User: The target is a putative pterin-4-alpha-carbinolamine dehydratase from Leptonema illini, and the binder is a nanobody.
Target sequence: MKALTDSEIRAALTDLHGWRYEGGRLRAEFRFSDFAQAFGFMAHCAIHAEHLDHHPDWRNVYNRVEVELYTHDADSVTSRDLHLARLMSEAAALSLVHT
Starting nanobody, numbered sequentially along the chain: QVQLQESGGGLVQAGDSLRLSCAASGRTFSGVLMGWFRQAPGKEREFVAASFLYSLYGDSVKGRFTISRNNAKNTVYLQMNSLKPEDTAVYYCVAVELEPVDSGGFIEPYAYWGQGTQVTVSS

A model of the two together, with the target as the first chain:
């Protein structure tokens, strides 16, 4: 998998509100109403990550989830990272409407 | 601030088709999840469909309903085919934005709901 150019990444991020490209990585911080919502979000994302065989570097503290995405073999951002970022944003949006 | 207005509900026969529309005002649709939920009398609200980066469907409607959107018109549609009496419900439009005003840089979901439109399917 080839690393994307900075230009390609910035173009893709115009549709990914709240995601940033910093230090060769995609980064985002998610916040939910409580721990259960944050954990449910992570569980939903874990299903996507397993299906893609591509997993985030992330941490959870109470209602927050901090995410870093990159492709280890490329030591940079690839289309796999962007694909997972989109799925994570979708999971966050669905967290309020899937009750 | 987003305001949602549903339309297209009504009374139809089993097997008929119906198309619901939901027009959003106050901002553009780009980067916003749009979707539909429904609630039948005496039942919990049920996920029907959502359109964001992908189209998602509830199990009971998969294959029969199609969600689509026209971002230029700030409108989302629900095409409902092969309707059954169990599809009878109030259908609610929902919009979820991920960066509400002044979130401090966090992605934090916020939902707006429409008032609903009645769909009644008689046998």
């Amino acid at each position: 998998m080839k690393a994307l150019t900075d230009s390609e990444i910035r173009a893709a991020l115009t549709d990914l509100h709240g995601w940033r490209y910093e230090g060769g990585r995609l980064r985002a911080e998610f916040r939910f109403s409580d721990f259960a919502q944050a954990f449910g979000f992570m569980a939903h994302c874990a299903i996507h990550a397993e299906h893609l065989d591509h997993h985030p570097d992330w941490r959870n503290v109470y209602n927050r989830v901090e995410v870093e995405l990159y492709t280890h073999d490329a030591d940079s951002v690839t289309s796999r990272d962007l694909h997972l970022a989109r799925l994570m944003s979708e999971a966050a949006a669905l967290s309020l409407v899937h009750t | 601030q987003v305001q949602l207005q549903e339309s297209g509900g009504g009374l139809v026969q089993a097997g008929d088709s119906l198309r619901l529309s939901c027009a959003a005002s106050g901002r553009t649709f780009s980067g916003v999840l749009m979707g539909w939920f429904r609630q039948a009398p005496g039942k919990e609200r049920e996920f029907v469909a959502a359109s964001f980066l992908y189209s998602l469907y509830g199990d009971s409607v998969k294959g029969r309903f199609t969600i689509s959107r026209n971002n230029a018109k700030n409108t989302v549609y629900l095409q409902m085919n092969s309707l059954k009496p169990e599809d009878t419900a109030v259908y609610y439009c929902v919009a979820v934005e991920l960066e509400p005003v002044d979130s401090g840089g966090f992605i934090e979901p916020y939902a707006y709901w429409g008032q609903g439109t009645q769909v009644t399917v008689s046998s």
All structures and binding outcomes discussed here come from a prediction model; none of them was measured. Trial 1 is A50D, in CDR2. What does this substitution do?

Expert: Computed binding goes down by a large margin, so the starting design remains the baseline. A50 makes no steady contact with the target, but D50 lies close to the target's E90. Both side chains are acidic, so repulsion is a likely reason. Nearby, Y54 loses its backbone hydrogen bond to E90 and L56 loses its contact with L94.

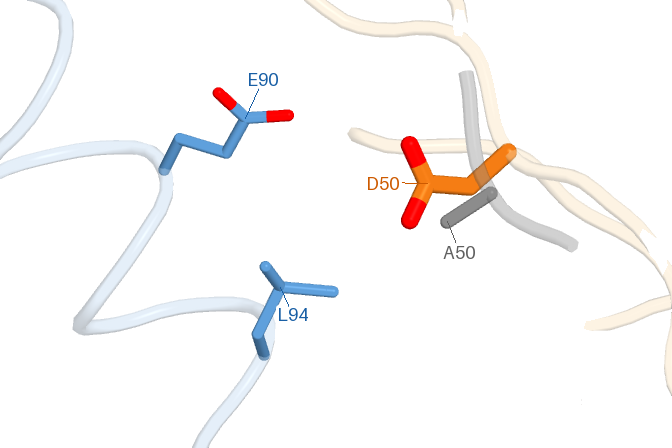
A50D in close-up, old side chain gray and new one orange, with target residues E90 and L94 in blue. Here and below, any dashes link polar atoms that lie close in one sampled model; only those that persist from model to model count as bonds in the text.

User: Trial 2 moves to CDR3, with I107Q on the starting design. How does it fare?

Expert: There is a large drop in computed binding, and the baseline stays put. I107 rests against the target's G18 and F30, while its backbone hydrogen-bonds with the backbones of E29 and R31. The model doesn't place Q107 reliably, so its new contacts can't be read. A plausible reason is polarity: glutamine replaces a greasy side chain that sat against F30.

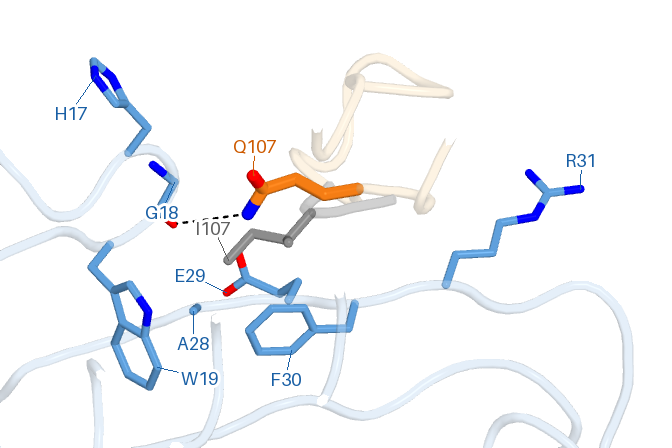
I107Q in close-up, with target residues H17, G18, W19, A28, E29, F30 and R31.

User: Trial 3 joins two CDR3 substitutions, F106W/A111M. What happens to the pair?

Expert: Computed binding goes up, and the pair becomes the new baseline. F106 touches the target's E29, R31 and R64; W106 keeps all three and adds F30. M111 stays against L96, as A111 did, but with a longer side chain. In the framework, F47 now reaches V97. More nonpolar surface at both positions may help, though the trial can't say which substitution matters more.

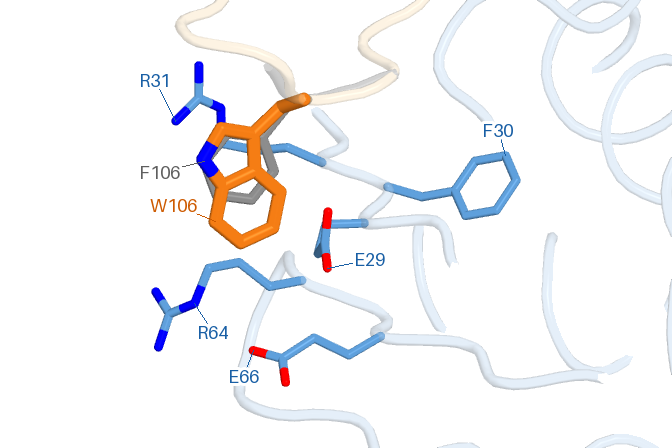
F106W in close-up, with target residues E29, F30, R31, R64 and E66.

User: Trial 4 returns to that position with W106V, keeping M111. Does the smaller side chain change the prediction?

Expert: It does: computed binding goes up again, and V106 joins M111 in the baseline. Yet the contacts shrink. W106 touches E29, F30, R31 and R64 on the target, whereas V106 keeps only E29 and R31. The contact list therefore doesn't explain the gain. One possibility is that a compact side chain fits this edge with less crowding.

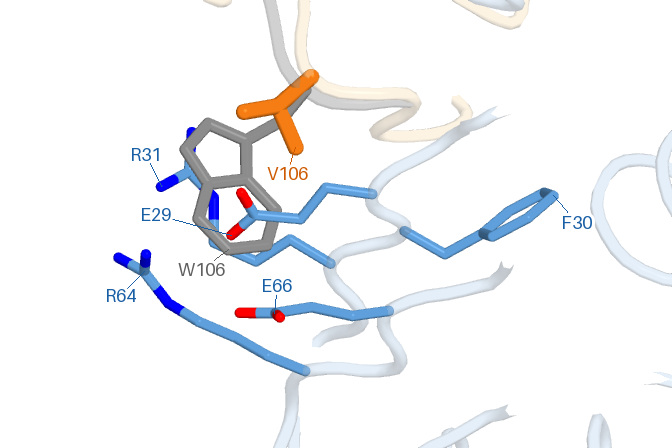
W106V in close-up, with target residues E29, F30, R31, R64 and E66.

User: Trial 5 puts two lysines on the new baseline, S30K in CDR1 and F52K in CDR2. What is the result for S30K/F52K?

Expert: Computed binding falls a long way, and the baseline is unchanged. S30 hydrogen-bonds to the target's D15, but K30 finds no steady partner. F52 lies against S89, E90 and A93, of which K52 keeps only E90. Y54 also loses its backbone hydrogen bond to E90, and E97 loses its hydrogen bond to H17. Lysine's charge could suit acidic E90, but it probably doesn't replace the nonpolar surface of phenylalanine. The two effects can't be separated.

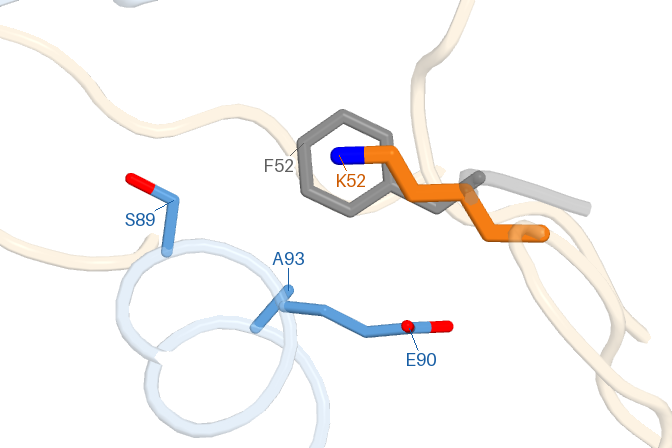
F52K in close-up, with target residues S89, E90 and A93.

User: Trial 6 is F52I/V106I, two branched aliphatic side chains. How does that compare with the baseline?

Expert: Much worse in computed binding, so neither is carried forward. I106 holds the same E29 and R31 contacts as V106. I52 shifts to the target's L94 and gives up S89, E90 and A93. Next to it, L53 loses R86 and L87, and S30 loses its bond to D15. The clearest contact losses are around CDR2, perhaps because isoleucine lacks the broad, flat ring of phenylalanine, but the pair was tested only together.

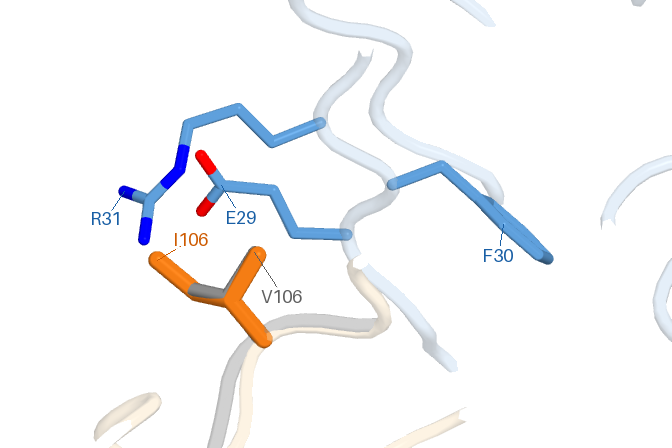
V106I in close-up, with target residues E29, F30 and R31.

User: In trial 7, F52E/P109E brings an acid to CDR2 and another to CDR3. What does the model predict?

Expert: A large loss of computed binding; the baseline holds. F52 borders S89, E90 and A93, while P109 sits against the target's F32, A92 and L96. Neither glutamate is placed with confidence, so no replacement contacts can be described. Charge is the likely problem: E52 would be near acidic E90, and E109 would face mostly nonpolar neighbors.

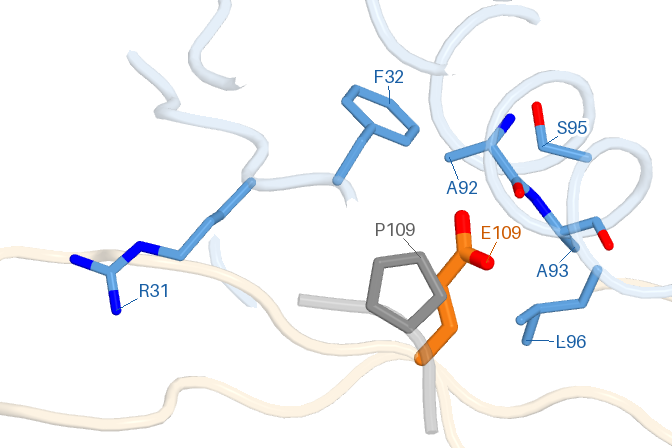
P109E in close-up, with target residues R31, F32, A92, A93, S95 and L96.

User: Trial 8 is F52L/V106F. Does leucine serve at 52, with phenylalanine back at 106?

Expert: Not in this pairing: computed binding goes down sharply, and F52 and V106 stay. L52 keeps E90 and gains L94, but loses S89 and A93. F106 keeps E29 and R31 and regains R64. Elsewhere, S30 loses D15, L53 loses R86, and the backbone bond from Y54 to E90 disappears. Leucine is nonpolar but not aromatic, which may matter at 52; the extra contact at 106 doesn't rescue the pair.

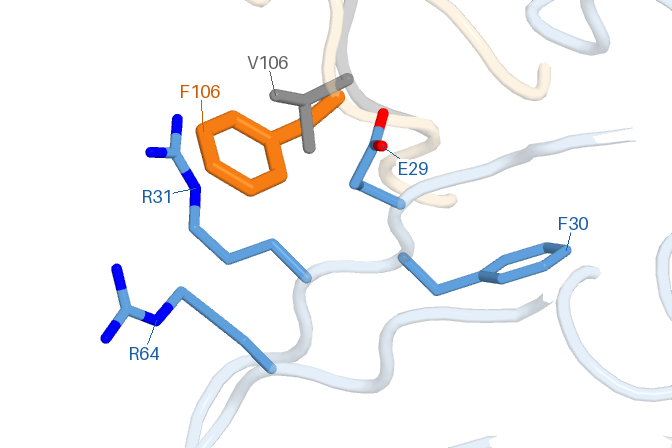
V106F in close-up, with target residues E29, F30, R31 and R64.

User: Trial 9 is a single CDR2 substitution, L53V. What does trimming this side chain do?

Expert: Computed binding stays about the same, and the baseline keeps L53. Both side chains touch the target's R86, L87 and E90, and both residues make a backbone hydrogen bond to E90. The likely reason is that valine is nonpolar too and only slightly smaller. A few neighboring contacts appear, including S30's backbone bond to R86, without a predicted gain.

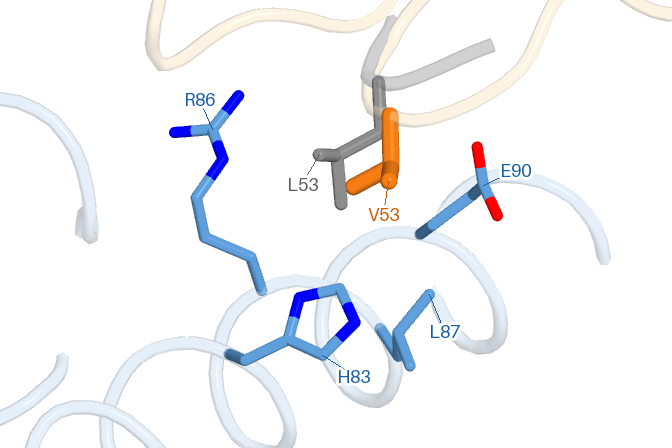
L53V in close-up, with target residues H83, R86, L87 and E90.

User: Trial 10 changes two neighbors in CDR3, E97N/L98G. What follows?

Expert: Computed binding drops heavily, leaving the baseline as it was. E97 hydrogen-bonds to the target's H17, and L98 fills a patch formed by S89, A92 and A93. The model gives neither new residue a dependable position. Glycine has no side chain to cover that patch, which probably contributes, but the share due to E97N is unknown.

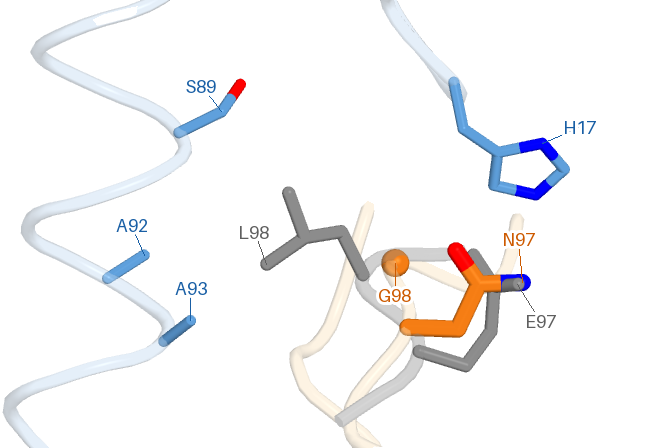
L98G and E97N in close-up, with target residues H17, S89, A92 and A93.

User: Trial 11 pairs L56I in CDR2 with I107P in CDR3. How does L56I/I107P do?

Expert: Far worse than the baseline in computed binding, so it is dropped. L56 touches the target's L94. I107 contacts G18, W19 and F30 and shares backbone hydrogen bonds with E29 and R31. Neither replacement is positioned reliably. Proline lacks a backbone N–H, so it may disturb that backbone pairing; what L56I adds can't be told.

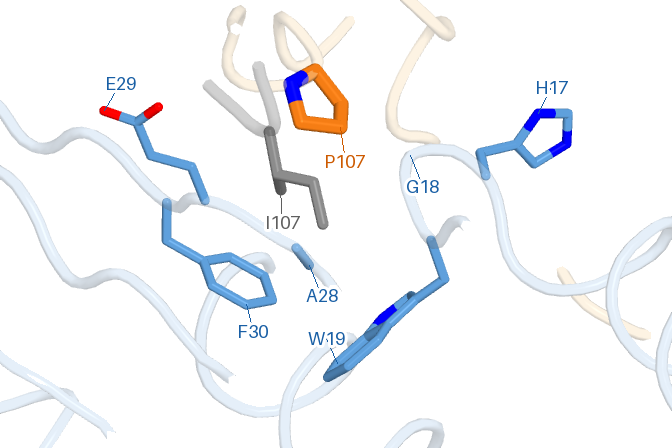
I107P in close-up, with target residues H17, G18, W19, A28, E29 and F30.

User: Trial 12 is E99R/Y110P, again in CDR3. What is the outcome?

Expert: Another large fall in computed binding, with no change to the baseline. The side chain of E99 hydrogen-bonds to the backbone of the target's G18 and also rests against H17. Y110 has only a marginal contact with L96. Neither R99 nor P110 gets a trustworthy placement. Arginine reverses the charge and is larger, so it may not fit the role of E99, though Y110P could also contribute.

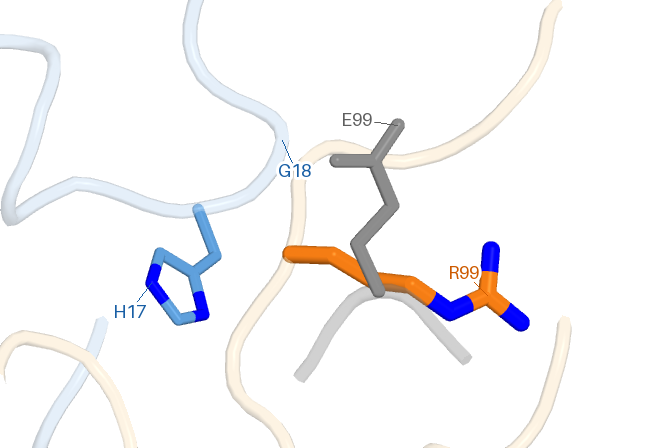
E99R in close-up, the variant laid onto the earlier design's pose, with target residues H17 and G18.

User: Trial 13 makes two CDR2 substitutions, Y54R/L56Y. What do they do?

Expert: Computed binding goes up, and both enter the baseline. Y54 makes a backbone hydrogen bond to the target's E90; R54 keeps it and adds a salt bridge to the same residue. L56 touches only L94, while Y56 keeps that contact, reaches E90 and hydrogen-bonds to it. Pairing a positive side chain with acidic E90 is a likely source of the gain, but the two substitutions aren't separated. V96 also picks up a contact with L96.

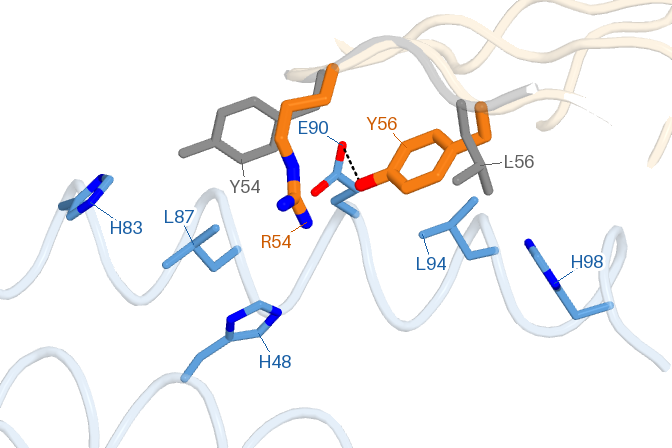
Y54R and L56Y in close-up, with target residues H48, H83, L87, E90, L94 and H98.

User: Trial 14 tries V32S/I107Q on this updated baseline. Does glutamine behave differently here?

Expert: No, computed binding again goes down by a lot, and the baseline stands. This time Q107 can be seen: it keeps the backbone bonds to E29 and R31 and the contact with G18, but loses W19 and F30. Its polar side chain is probably a poor substitute beside those aromatic residues. Position 32 has only a slight contact with H17 before and after. The R54 salt bridge to E90 is lost as well.

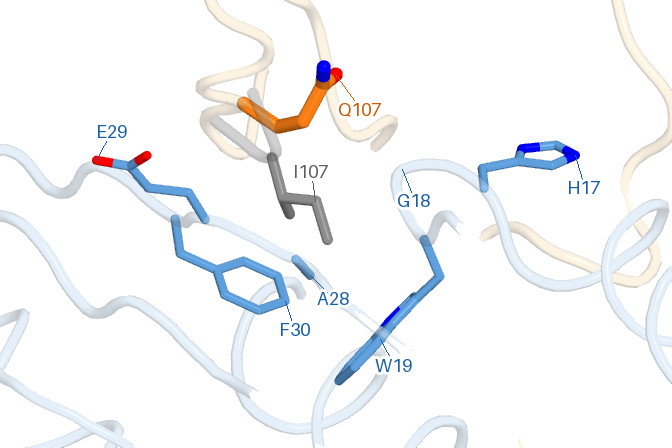
I107Q in close-up, with target residues H17, G18, W19, A28, E29 and F30.

User: Trial 15 is E99V/V106F. How does it compare?

Expert: Computed binding goes down, clearly but less drastically than in trial 14, and the baseline is kept. E99 loses everything when it becomes V99: the contacts with H17 and G18 and the hydrogen bond to G18's backbone. F106 gains F30 and R64 beside E29 and R31. Valine can't form the side-chain hydrogen bond that glutamate makes, a probable cost that the larger contact at 106 doesn't repay.

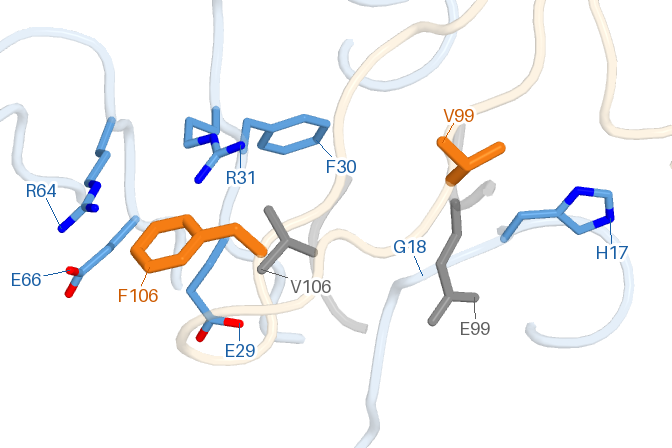
V106F and E99V in close-up, with target residues H17, G18, E29, F30, R31, R64 and E66.

User: Trial 16 combines F52K with I107M. What does the prediction say?

Expert: Computed binding is much lower, and the baseline remains. K52 keeps E90 but loses S89. M107 retains the backbone bonds and G18, adds H17, and gives up W19 and F30. R54's salt bridge to E90 and the hydrogen bonds of S30 to D15 and E97 to H17 also vanish. Methionine is nonpolar, so polarity can't be the objection at 107; its different shape may be, but F52K clouds the reading.

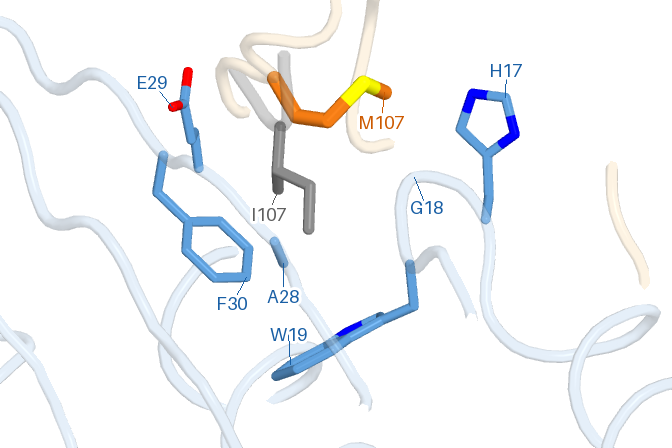
I107M in close-up, with target residues H17, G18, W19, A28, E29 and F30.

User: Trial 17 is G31Y/V96I, one substitution in CDR1 and one in CDR3. What happens?

Expert: Computed binding drops far below the baseline, which is unchanged. Y31 settles against the target's D15, where G31 had only slight contact with D15 and H17. I96 touches A93 and L96, just as V96 does. R54 loses its backbone bond to E90, and E97 its bond to H17. Tyrosine's bulk in place of glycine may disturb the loop, but the contacts don't fully explain so large a fall.

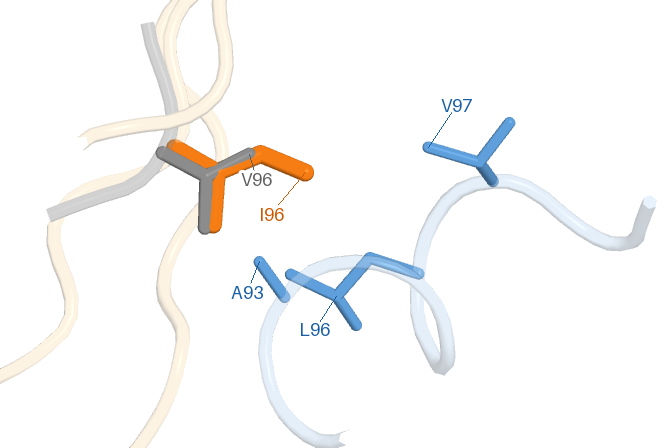
V96I in close-up, with target residues A93, L96 and V97.

User: Which design is the overall best, and what does this target want from a binder?

Expert: The best is the baseline set in trial 13, which carries Y54R, L56Y, F106V and A111M. Its computed binding is far above the start.
Final nanobody: QVQLQESGGGLVQAGDSLRLSCAASGRTFSGVLMGWFRQAPGKEREFVAASFLRSYYGDSVKGRFTISRNNAKNTVYLQMNSLKPEDTAVYYCVAVELEPVDSGGVIEPYMYWGQGTQVTVSS

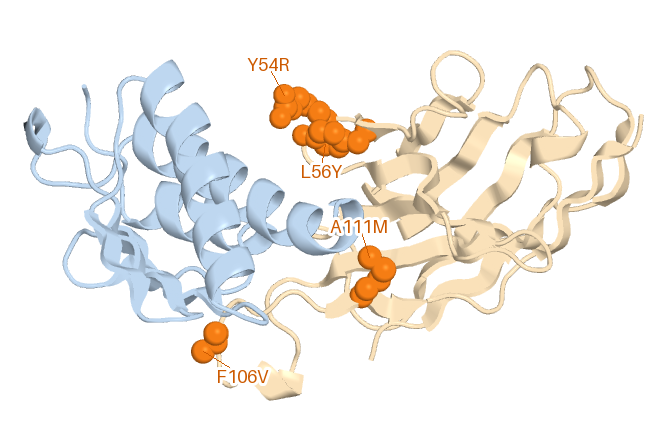
The whole final complex, target pale blue and binder pale orange, with side chains that differ from the start as orange spheres.

The predictions favor a binder that covers the target's helix from R86 to V97 and also grips the loop and strand from H17 to R31. On the helix, E90 rewards a positive or hydrogen-bonding partner: R54 and Y56 supply these, though only their joint effect is known. An acid nearby looks risky, as A50D shows on its own. Position 52 favors phenylalanine; lysine, isoleucine, leucine and glutamate all accompany large losses, but always beside a second substitution. Position 53 accepts leucine or valine equally well.

In CDR3, keep I107 for its nonpolar side chain and its backbone bonds to E29 and R31. Glutamine fails there alone, while proline and methionine fail in pairs. Valine is the best choice tried at 106, where more contact doesn't mean stronger predicted binding. E99 is worth keeping for its side-chain bond to G18's backbone, and L98 and P109 for nonpolar cover around A92, although their replacements were tested only in pairs. M111 suits the nonpolar L96, with its own share of the gain unresolved.